The target is a DUF6869 domain-containing protein from Gammaproteobacteria.

Target sequence: MSDDSIDEWWKGISDKSLCEFIQKWFAEIDLDDEENTPRGSDVVMMNFLASDEFQWSFIIKVFELAYDARHLETMAAGPVEHLLAFHGDKYISEIETLSSANENFAWMMTGVWQHKMSDEVWARVQKIQGSCEQ

Starting nanobody, numbered sequentially: QVQLQESGGGLVQAGDSLRLSCTTSGSLLRFLLVGWFRQAPGEEREFGASINTGGKAYYADSVKGRFTISRDNAKNTVYLQMNSLKAEDTAVYYCAAIPGRRRRSYGEFAYWGQGTQVTVSS

This is the structural model for those sequences.
Amino acid sequence: MSDDSIDEWWKGISDKSLCEFIQKWFAEIDLDDEENTPRGSDVVMMNFLASDEFQWSFIIKVFELAYDARHLETMAAGPVEHLLAFHGDKYISEIETLSSANENFAWMMTGVWQHKMSDEVWARVQKIQGSCEQ
Amino acid sequence: QVQLQESGGGLVQAGDSLRLSCTTSGSLLRFLLVGWFRQAPGEEREFGASINTGGKAYYADSVKGRFTISRDNAKNTVYLQMNSLKAEDTAVYYCAAIPGRRRRSYGEFAYWGQGTQVTVSS
């Protein structure tokens, strides 16, 4: 169903509507239906079109709402990798802080691959990943 | 091997319209997103528009309201209708695609065409 979603939902979405969007995205992940992922397409396009500040707030909200390991794995492989590839210098220190403070956040980070990250950012991610495996 | 082929570029006057086509070598349904980027001389490549398998379109602010993306699955083709063209729309336009989902949220435009030149004279 192509729906009436806002073309640029990242530019003014209320907290309530963001939570509803994320729950619909989780429902796609839970169903694991590769042919019906309209919310997944929206998230991919948010990564390219939204400000890095919105991308970060989206990551934090998803982390707060997640209730299944697949949600965190999907977030690691998508929004987190994208943020670090394009804005890693700005956000890597805060990611280190959150990973030190929250074991689930650190575990989520084990699902991050280098992709297009700078070698410097990637080395810091690997340090997080190594600490989690202890 | 996935191939993307652009066509429809050319020289037009400001205010004119132009339609670009991108034909894929296989089924268009295998892509999460297909879209268009553009690159003016000396500038970084810039997102323009994309369309998902269900027909939902996404646009950069700079082209919103003037450009329309569409798809024809039977022809394995994505179109970019460009109206009210301006000199600043002068660029090489690249078709690009995000492959079908090996990881649910991972999104990278991994396939690229060779580009087609659009030149808008003032």

All structures and changes in binding described here are computed, not measured.

What does Arg104Leu + Tyr106Arg do in the binder's CDR3? Arg104 grazes target Thr74, while Tyr106 lies against target Ala77 and hydrogen-bonds to His115. The mutant underperforms badly in silico, with no reliable binding mode. Losing the aromatic ring may matter, but the substitutions cannot be separated.

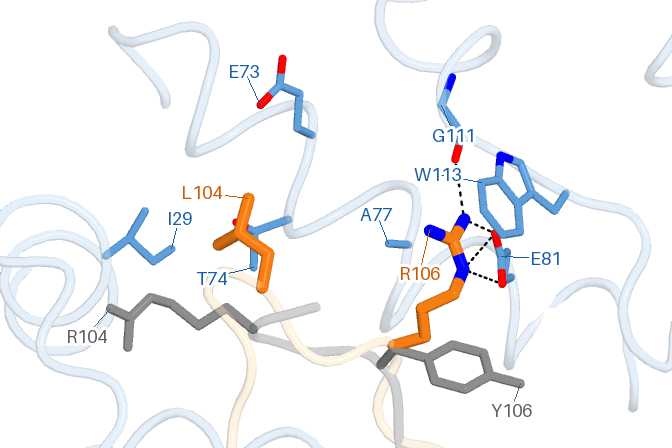
Arg104Leu + Tyr106Arg near target Thr74, Ala77 and Trp113, with old side chains gray, new ones orange and target residues blue. Throughout, dashed lines are the polar contacts of just the one model drawn; the text counts only contacts that most of the models share.

How does Leu33Gly + Arg104Val fare? Leu33, in CDR1, rests on target Val44 and Met45, and Arg104 brushes Thr74. A far weaker binder is expected. No dependable complex emerges, perhaps because glycine leaves that hydrophobic patch uncovered.

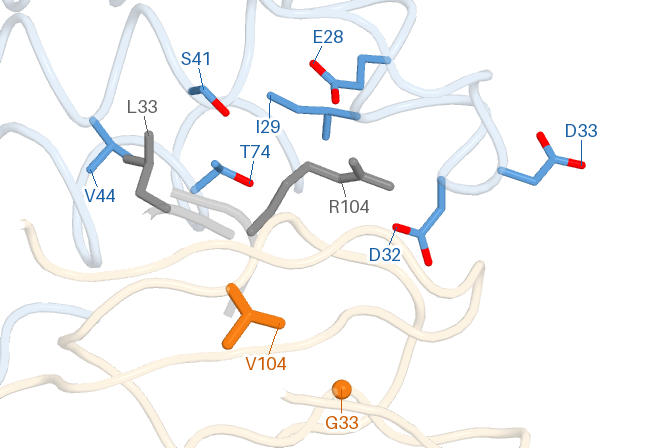
Leu33Gly + Arg104Val near target Ser41, Val44 and Thr74.

What about Arg30Asn + Thr53Arg + Gly107Phe, spanning the CDRs? Arg30 and Thr53 make no lasting contact, and Gly107 skims target Val44 and Phe48. This mutant outperforms the start in silico and becomes the parent sequence. Phe107 covers target Trp25, Val44, Thr74, Gly78 and Pro79, while Arg53 meets Glu35 and hydrogen-bonds to the Glu34 backbone. Binder Arg104 gains a hydrogen bond to the target's Gly111 backbone. Asn30 stays uninvolved, so the added ring and the arginine beside an acidic loop are the likelier contributors.

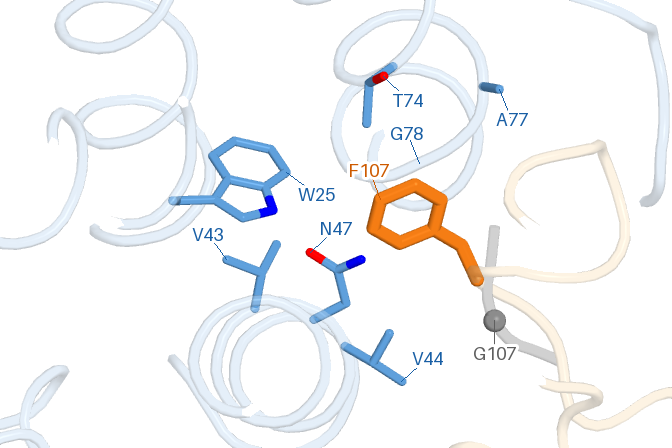
Gly107Phe near target Trp25, Val44, Thr74 and Gly78.

What follows from Tyr58Leu + Tyr106Asp? Tyr58, in CDR2, lies across target Ser41, Asp42 and Met45 and hydrogen-bonds to Asp42. Tyr106 now only grazes target Trp25, Gly40 and Val44. The pair is predicted to be very harmful, leaving no credible pose. Leucine cannot supply tyrosine's hydrogen bonding, and aspartate may suit this acidic target poorly.

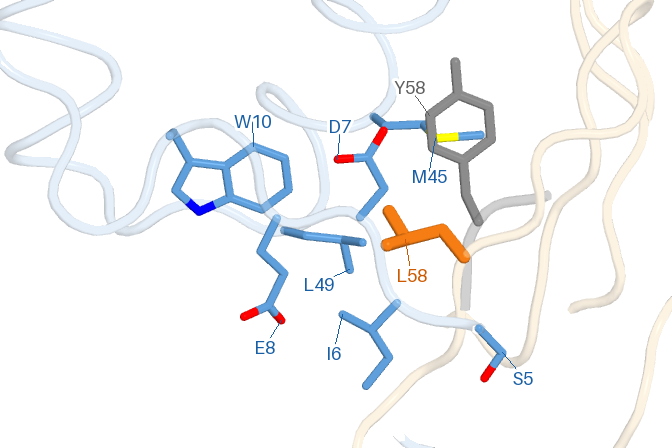
Tyr58Leu near target Ile6, Met45 and Leu49.

How does CDR3 respond to Gly100Leu + Ser105Pro? Gly100 brushes target Glu34, and Ser105 has no stable partner. The mutant is expected to be a stronger binder, and both substitutions are kept. Leu100 only skims target Glu34 and Glu35, Pro105 stays free, and Arg53 loses its bond to the Glu34 backbone. These contacts do not explain the gain, though both replacements could stiffen the loop.

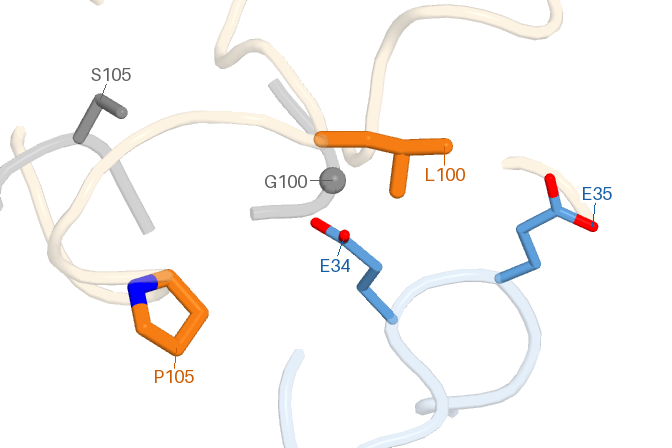
Gly100Leu + Ser105Pro with target Glu34 and Glu35.

What is the effect of Arg101Met + Tyr106Leu + Phe109Ile, all in CDR3? Arg101 forms a salt bridge with target Glu34, Tyr106 rests on Ala77, and Phe109 on Phe48. In silico, the mutant underperforms the parent sequence. Leu106 and Ile109 keep those partners, but Met101 finds none. The lost charge pair is a plausible cause, as is the smaller surface of the aliphatic replacements.

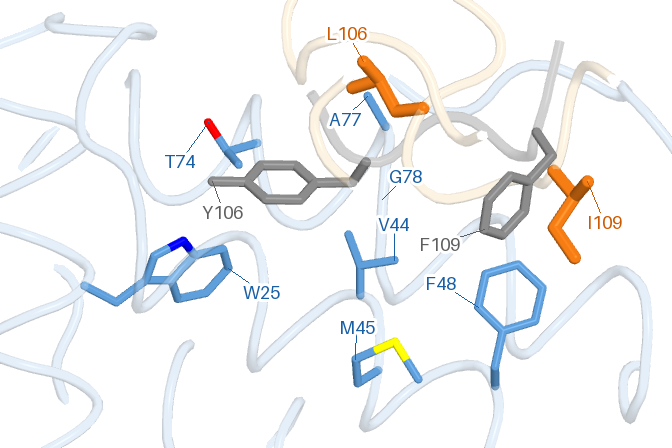
Tyr106Leu + Phe109Ile near target Met45, Phe48 and Ala77.

Where does Tyr58Arg + Pro105Asn lead? Tyr58 covers target Ser41, Asp42 and Met45, hydrogen-bonding to Asp42, while Pro105 has no regular contact. Predicted binding is much weaker, and no pose can be trusted. Arginine could pair with aspartate but may be a poor substitute for a ring against methionine; losing proline could also loosen CDR3.

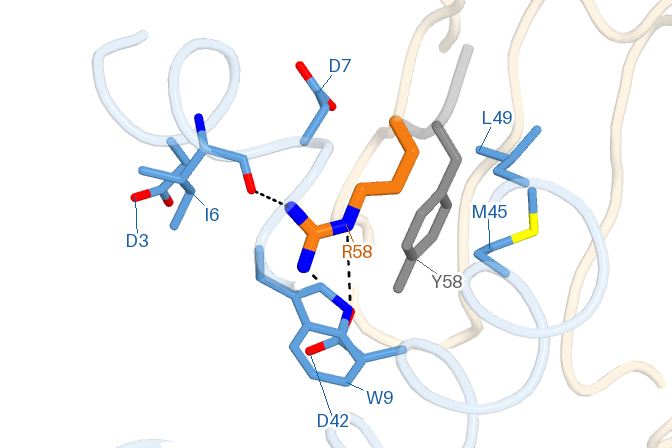
Tyr58Arg near target Asp42, Met45 and Leu49.

What happens with Arg104Ser + Tyr106Leu? Arg104 now lies along target Ala77 and Trp113, forms a salt bridge with Glu81 and hydrogen-bonds to the Gly111 backbone. Tyr106 also meets Ala77. The combination is predicted to be harmful. Ser104 merely brushes Ala77, and Leu106 moves to target His115. Serine probably lacks the reach and charge to stand in for arginine.

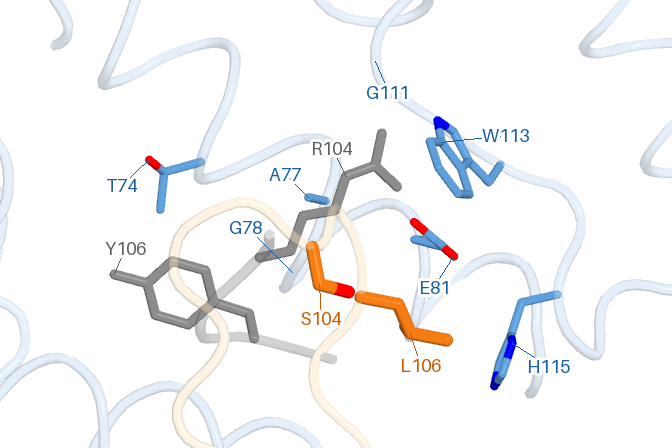
Arg104Ser + Tyr106Leu near target Ala77, Glu81, Trp113 and His115.

What do Leu33Ile + Arg103Pro change? Leu33 sits on target Val44 and Met45, while Arg103 in CDR3 has no consistent partner. The pair is predicted to be harmless but no improvement, so the parent sequence stays. Ile33 keeps the hydrophobic contacts and adds target Ser41, and Pro103 remains unengaged. A similar nonpolar side chain apparently serves equally well at 33.

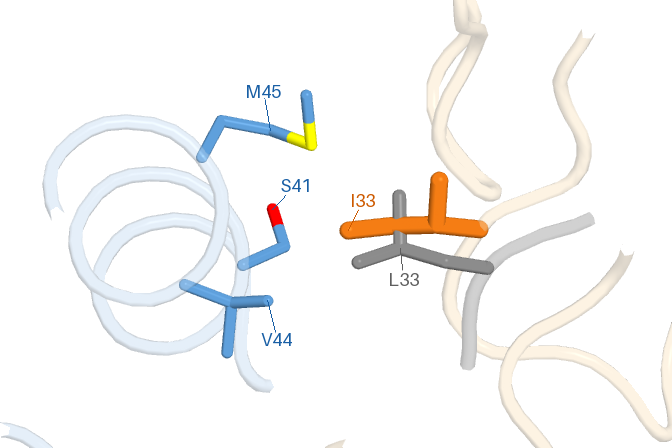
Leu33Ile near target Ser41, Val44 and Met45.

How does Arg53Tyr + Arg104Lys compare? Arg53 leans on target Glu35 and hydrogen-bonds to its backbone, while Arg104 engages Ala77, Glu81, Gly111 and Trp113. This mutant is expected to be a much weaker binder. Tyr53 only grazes target Pro38, and Lys104 only Trp113. Lysine keeps the charge, so arginine's flat, hydrogen-bonding guanidinium group may be what counts at 104, although the loss at 53 confounds this.

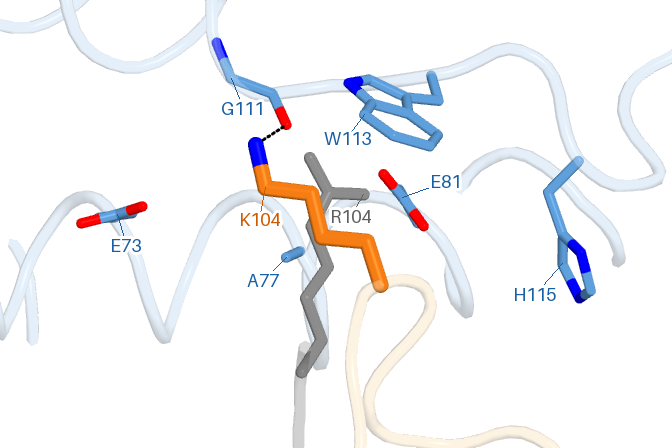
Arg104Lys near target Glu81, Gly111 and Trp113.

What comes of Leu32Lys + Ile98Thr? Leu32, in CDR1, skims target Thr37, Ser41 and Val44, and Ile98, in CDR3, skims Val44. The substitutions are predicted to be helpful and define the new parent sequence. Lys32 settles against target Ser41, while Thr98 makes no lasting contact. Binder Leu33 also reaches Ser41, framework Phe47 reaches target Phe48, and Arg101 gains a salt bridge with target Asp32. Trading underused hydrophobic groups for polar ones may let their neighbors seat better.

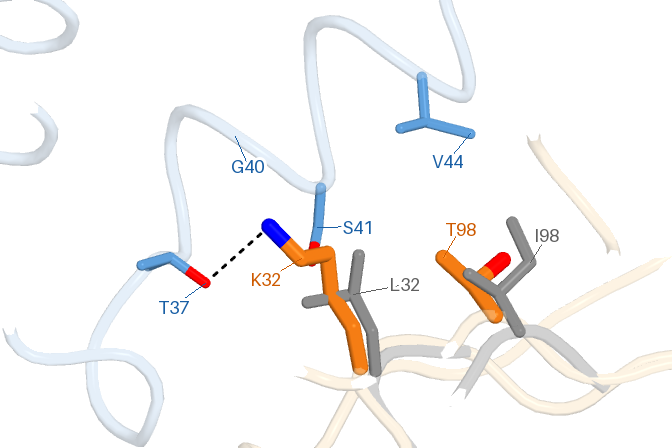
Leu32Lys + Ile98Thr near target Thr37, Ser41 and Val44.

What does Lys32Leu + Arg53Ser + Arg102Ser do? Lys32 contacts target Ser41, Arg53 holds Glu35, and Arg102 in CDR3 hydrogen-bonds to the Ala77 backbone. The mutant underperforms by a wide margin in silico. Leu32 still meets Ser41 and Ser102 hydrogen-bonds to target Glu34, but Ser53 scarcely reaches Glu35. Stripping so much positive charge probably hurts against an acidic surface.

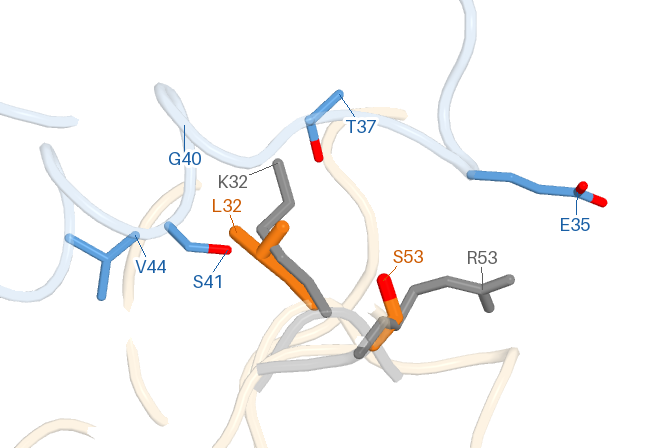
Lys32Leu + Arg53Ser near target Glu35, Thr37 and Ser41.

And Arg53Thr + Arg104Tyr? Arg53 contacts target Glu35, while Arg104 spans Ala77, Glu81, Gly111 and Trp113. A weaker binder is expected. Thr53 just brushes Glu35, and Tyr104 keeps Trp113 but loses the salt bridge and backbone hydrogen bond. A ring seems to replace only the packing part of arginine's role.

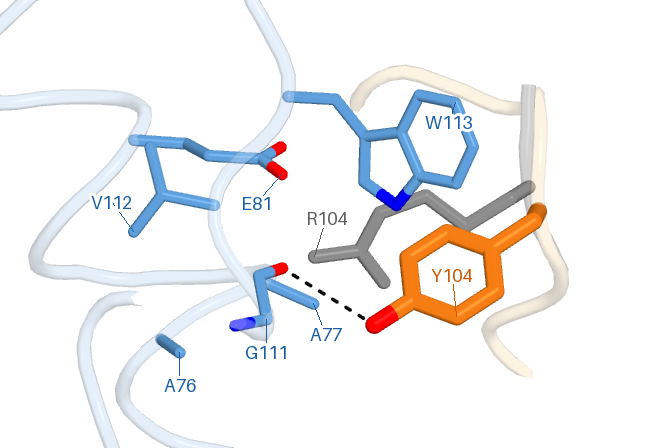
Arg104Tyr near target Ala77, Glu81 and Trp113.

How does Tyr58Thr + Phe107Tyr turn out? Tyr58 holds target Ser41, Asp42 and Met45, and Phe107 is now modelled against Glu81, His82, Phe86, His115 and Lys116. The pair is predicted to be severely harmful. The binder shifts: Thr58 retains only Met45, and Tyr107 lies by target Gly40, Val43, Val44 and Thr74, hydrogen-bonding to Trp25. Framework Asp61 and Lys64 lose their salt bridges to target Lys11 and Glu8. Either the shortened side chain at 58 or the added hydroxyl at 107 could drive the move.

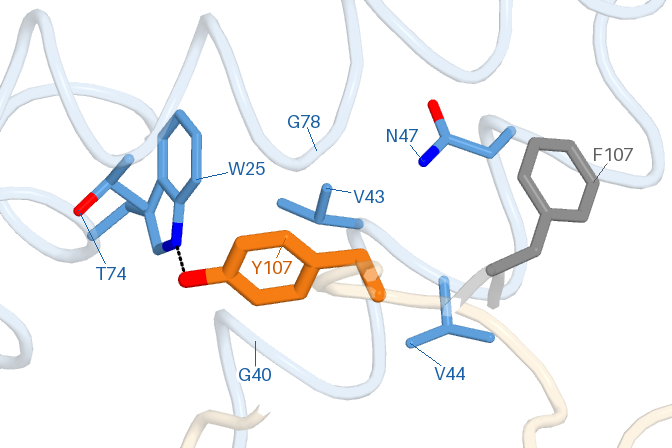
Tyr107 of Phe107Tyr near target Trp25, Val44 and Thr74, with the old binder laid onto the new pose.

What results from Asn52Asp + Tyr59Leu + Glu108Phe? In CDR2, Asn52 grazes target Ser41 and Tyr59 grazes Leu49. Glu108, in CDR3, hydrogen-bonds to target Asn47 and His82 beside Phe48. In silico, the mutant falls far behind the parent sequence. The pose changes, with Asp52 hydrogen-bonding to Ser41 and Leu59 skimming target Ser5 and Ile6. Phe108 takes up the His82, Phe86 and His115 surface that Phe107 covers in the parent sequence. This packing apparently cannot offset the lost hydrogen bonds, including Arg53's to target Glu35.

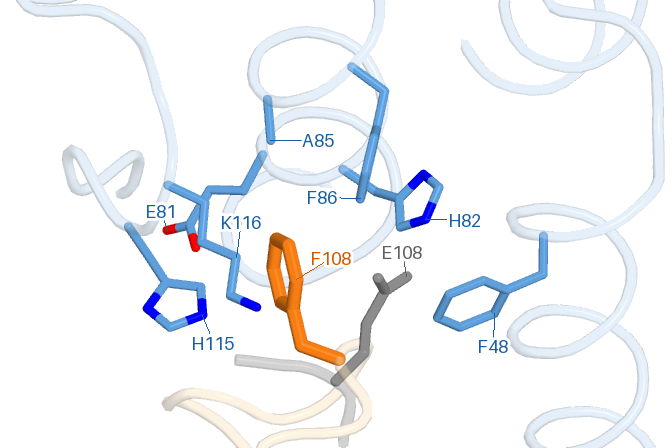
Glu108Phe near target His82, Phe86 and His115.

What about Lys32Tyr + Ser50Val? Lys32 rests on target Ser41, and Ser50 in CDR2 lightly touches Met45. The mutant is expected to be a far weaker binder and has no convincing pose. Crowding or lost charge could be responsible, but there are no contacts to judge by.

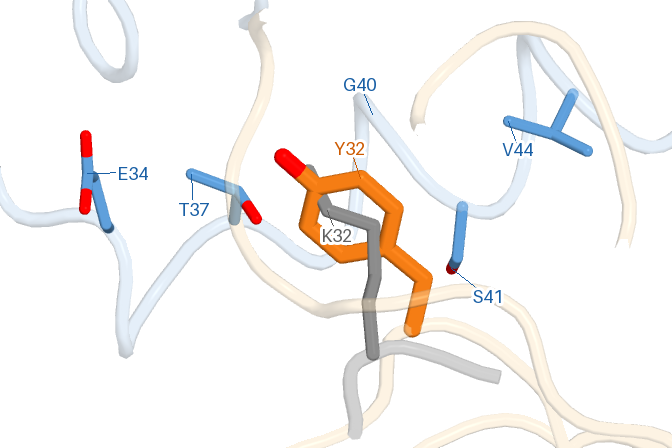
Lys32Tyr near target Thr37, Ser41 and Val44.

The best design carries Arg30Asn + Leu32Lys + Thr53Arg + Ile98Thr + Gly100Leu + Ser105Pro + Gly107Phe. It greatly outperforms the start in silico and has a confidently modelled interface.

Final sequence: QVQLQESGGGLVQAGDSLRLSCTTSGSLLNFKLVGWFRQAPGEEREFGASINRGGKAYYADSVKGRFTISRDNAKNTVYLQMNSLKAEDTAVYYCAATPLRRRRPYFEFAYWGQGTQVTVSS

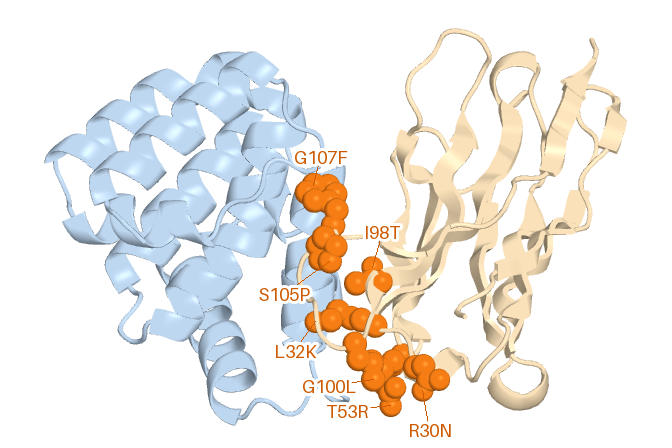
The final complex, with the target pale blue, the binder pale orange and side chains that differ from the start as orange spheres.

The predictions favor nonpolar cover for the target's Val44, Met45, Phe48 and Leu49, supplied by leucine or isoleucine at binder position 33 and phenylalanines at 37, 47 and 109. They favor Tyr58, which combines packing with a hydrogen bond to target Asp42, and Phe107 beside a polar Glu108 near target His82. Around this core they favor positive side chains facing the target's acids: Arg53 at Glu35, Lys56 at Asp42, Arg101 at Asp32 and Glu34, and Arg104 at Glu81. Lys32 and a possibly stiffer CDR3 also accompany predicted gains.

Every mutant replacing binder Arg53, Tyr58, Arg104 or Tyr106 underperforms in silico, so the predictions argue against those changes, as they do against glycine at 33 or phenylalanine at 108. Because substitutions always come in groups, each single-position preference remains an inference.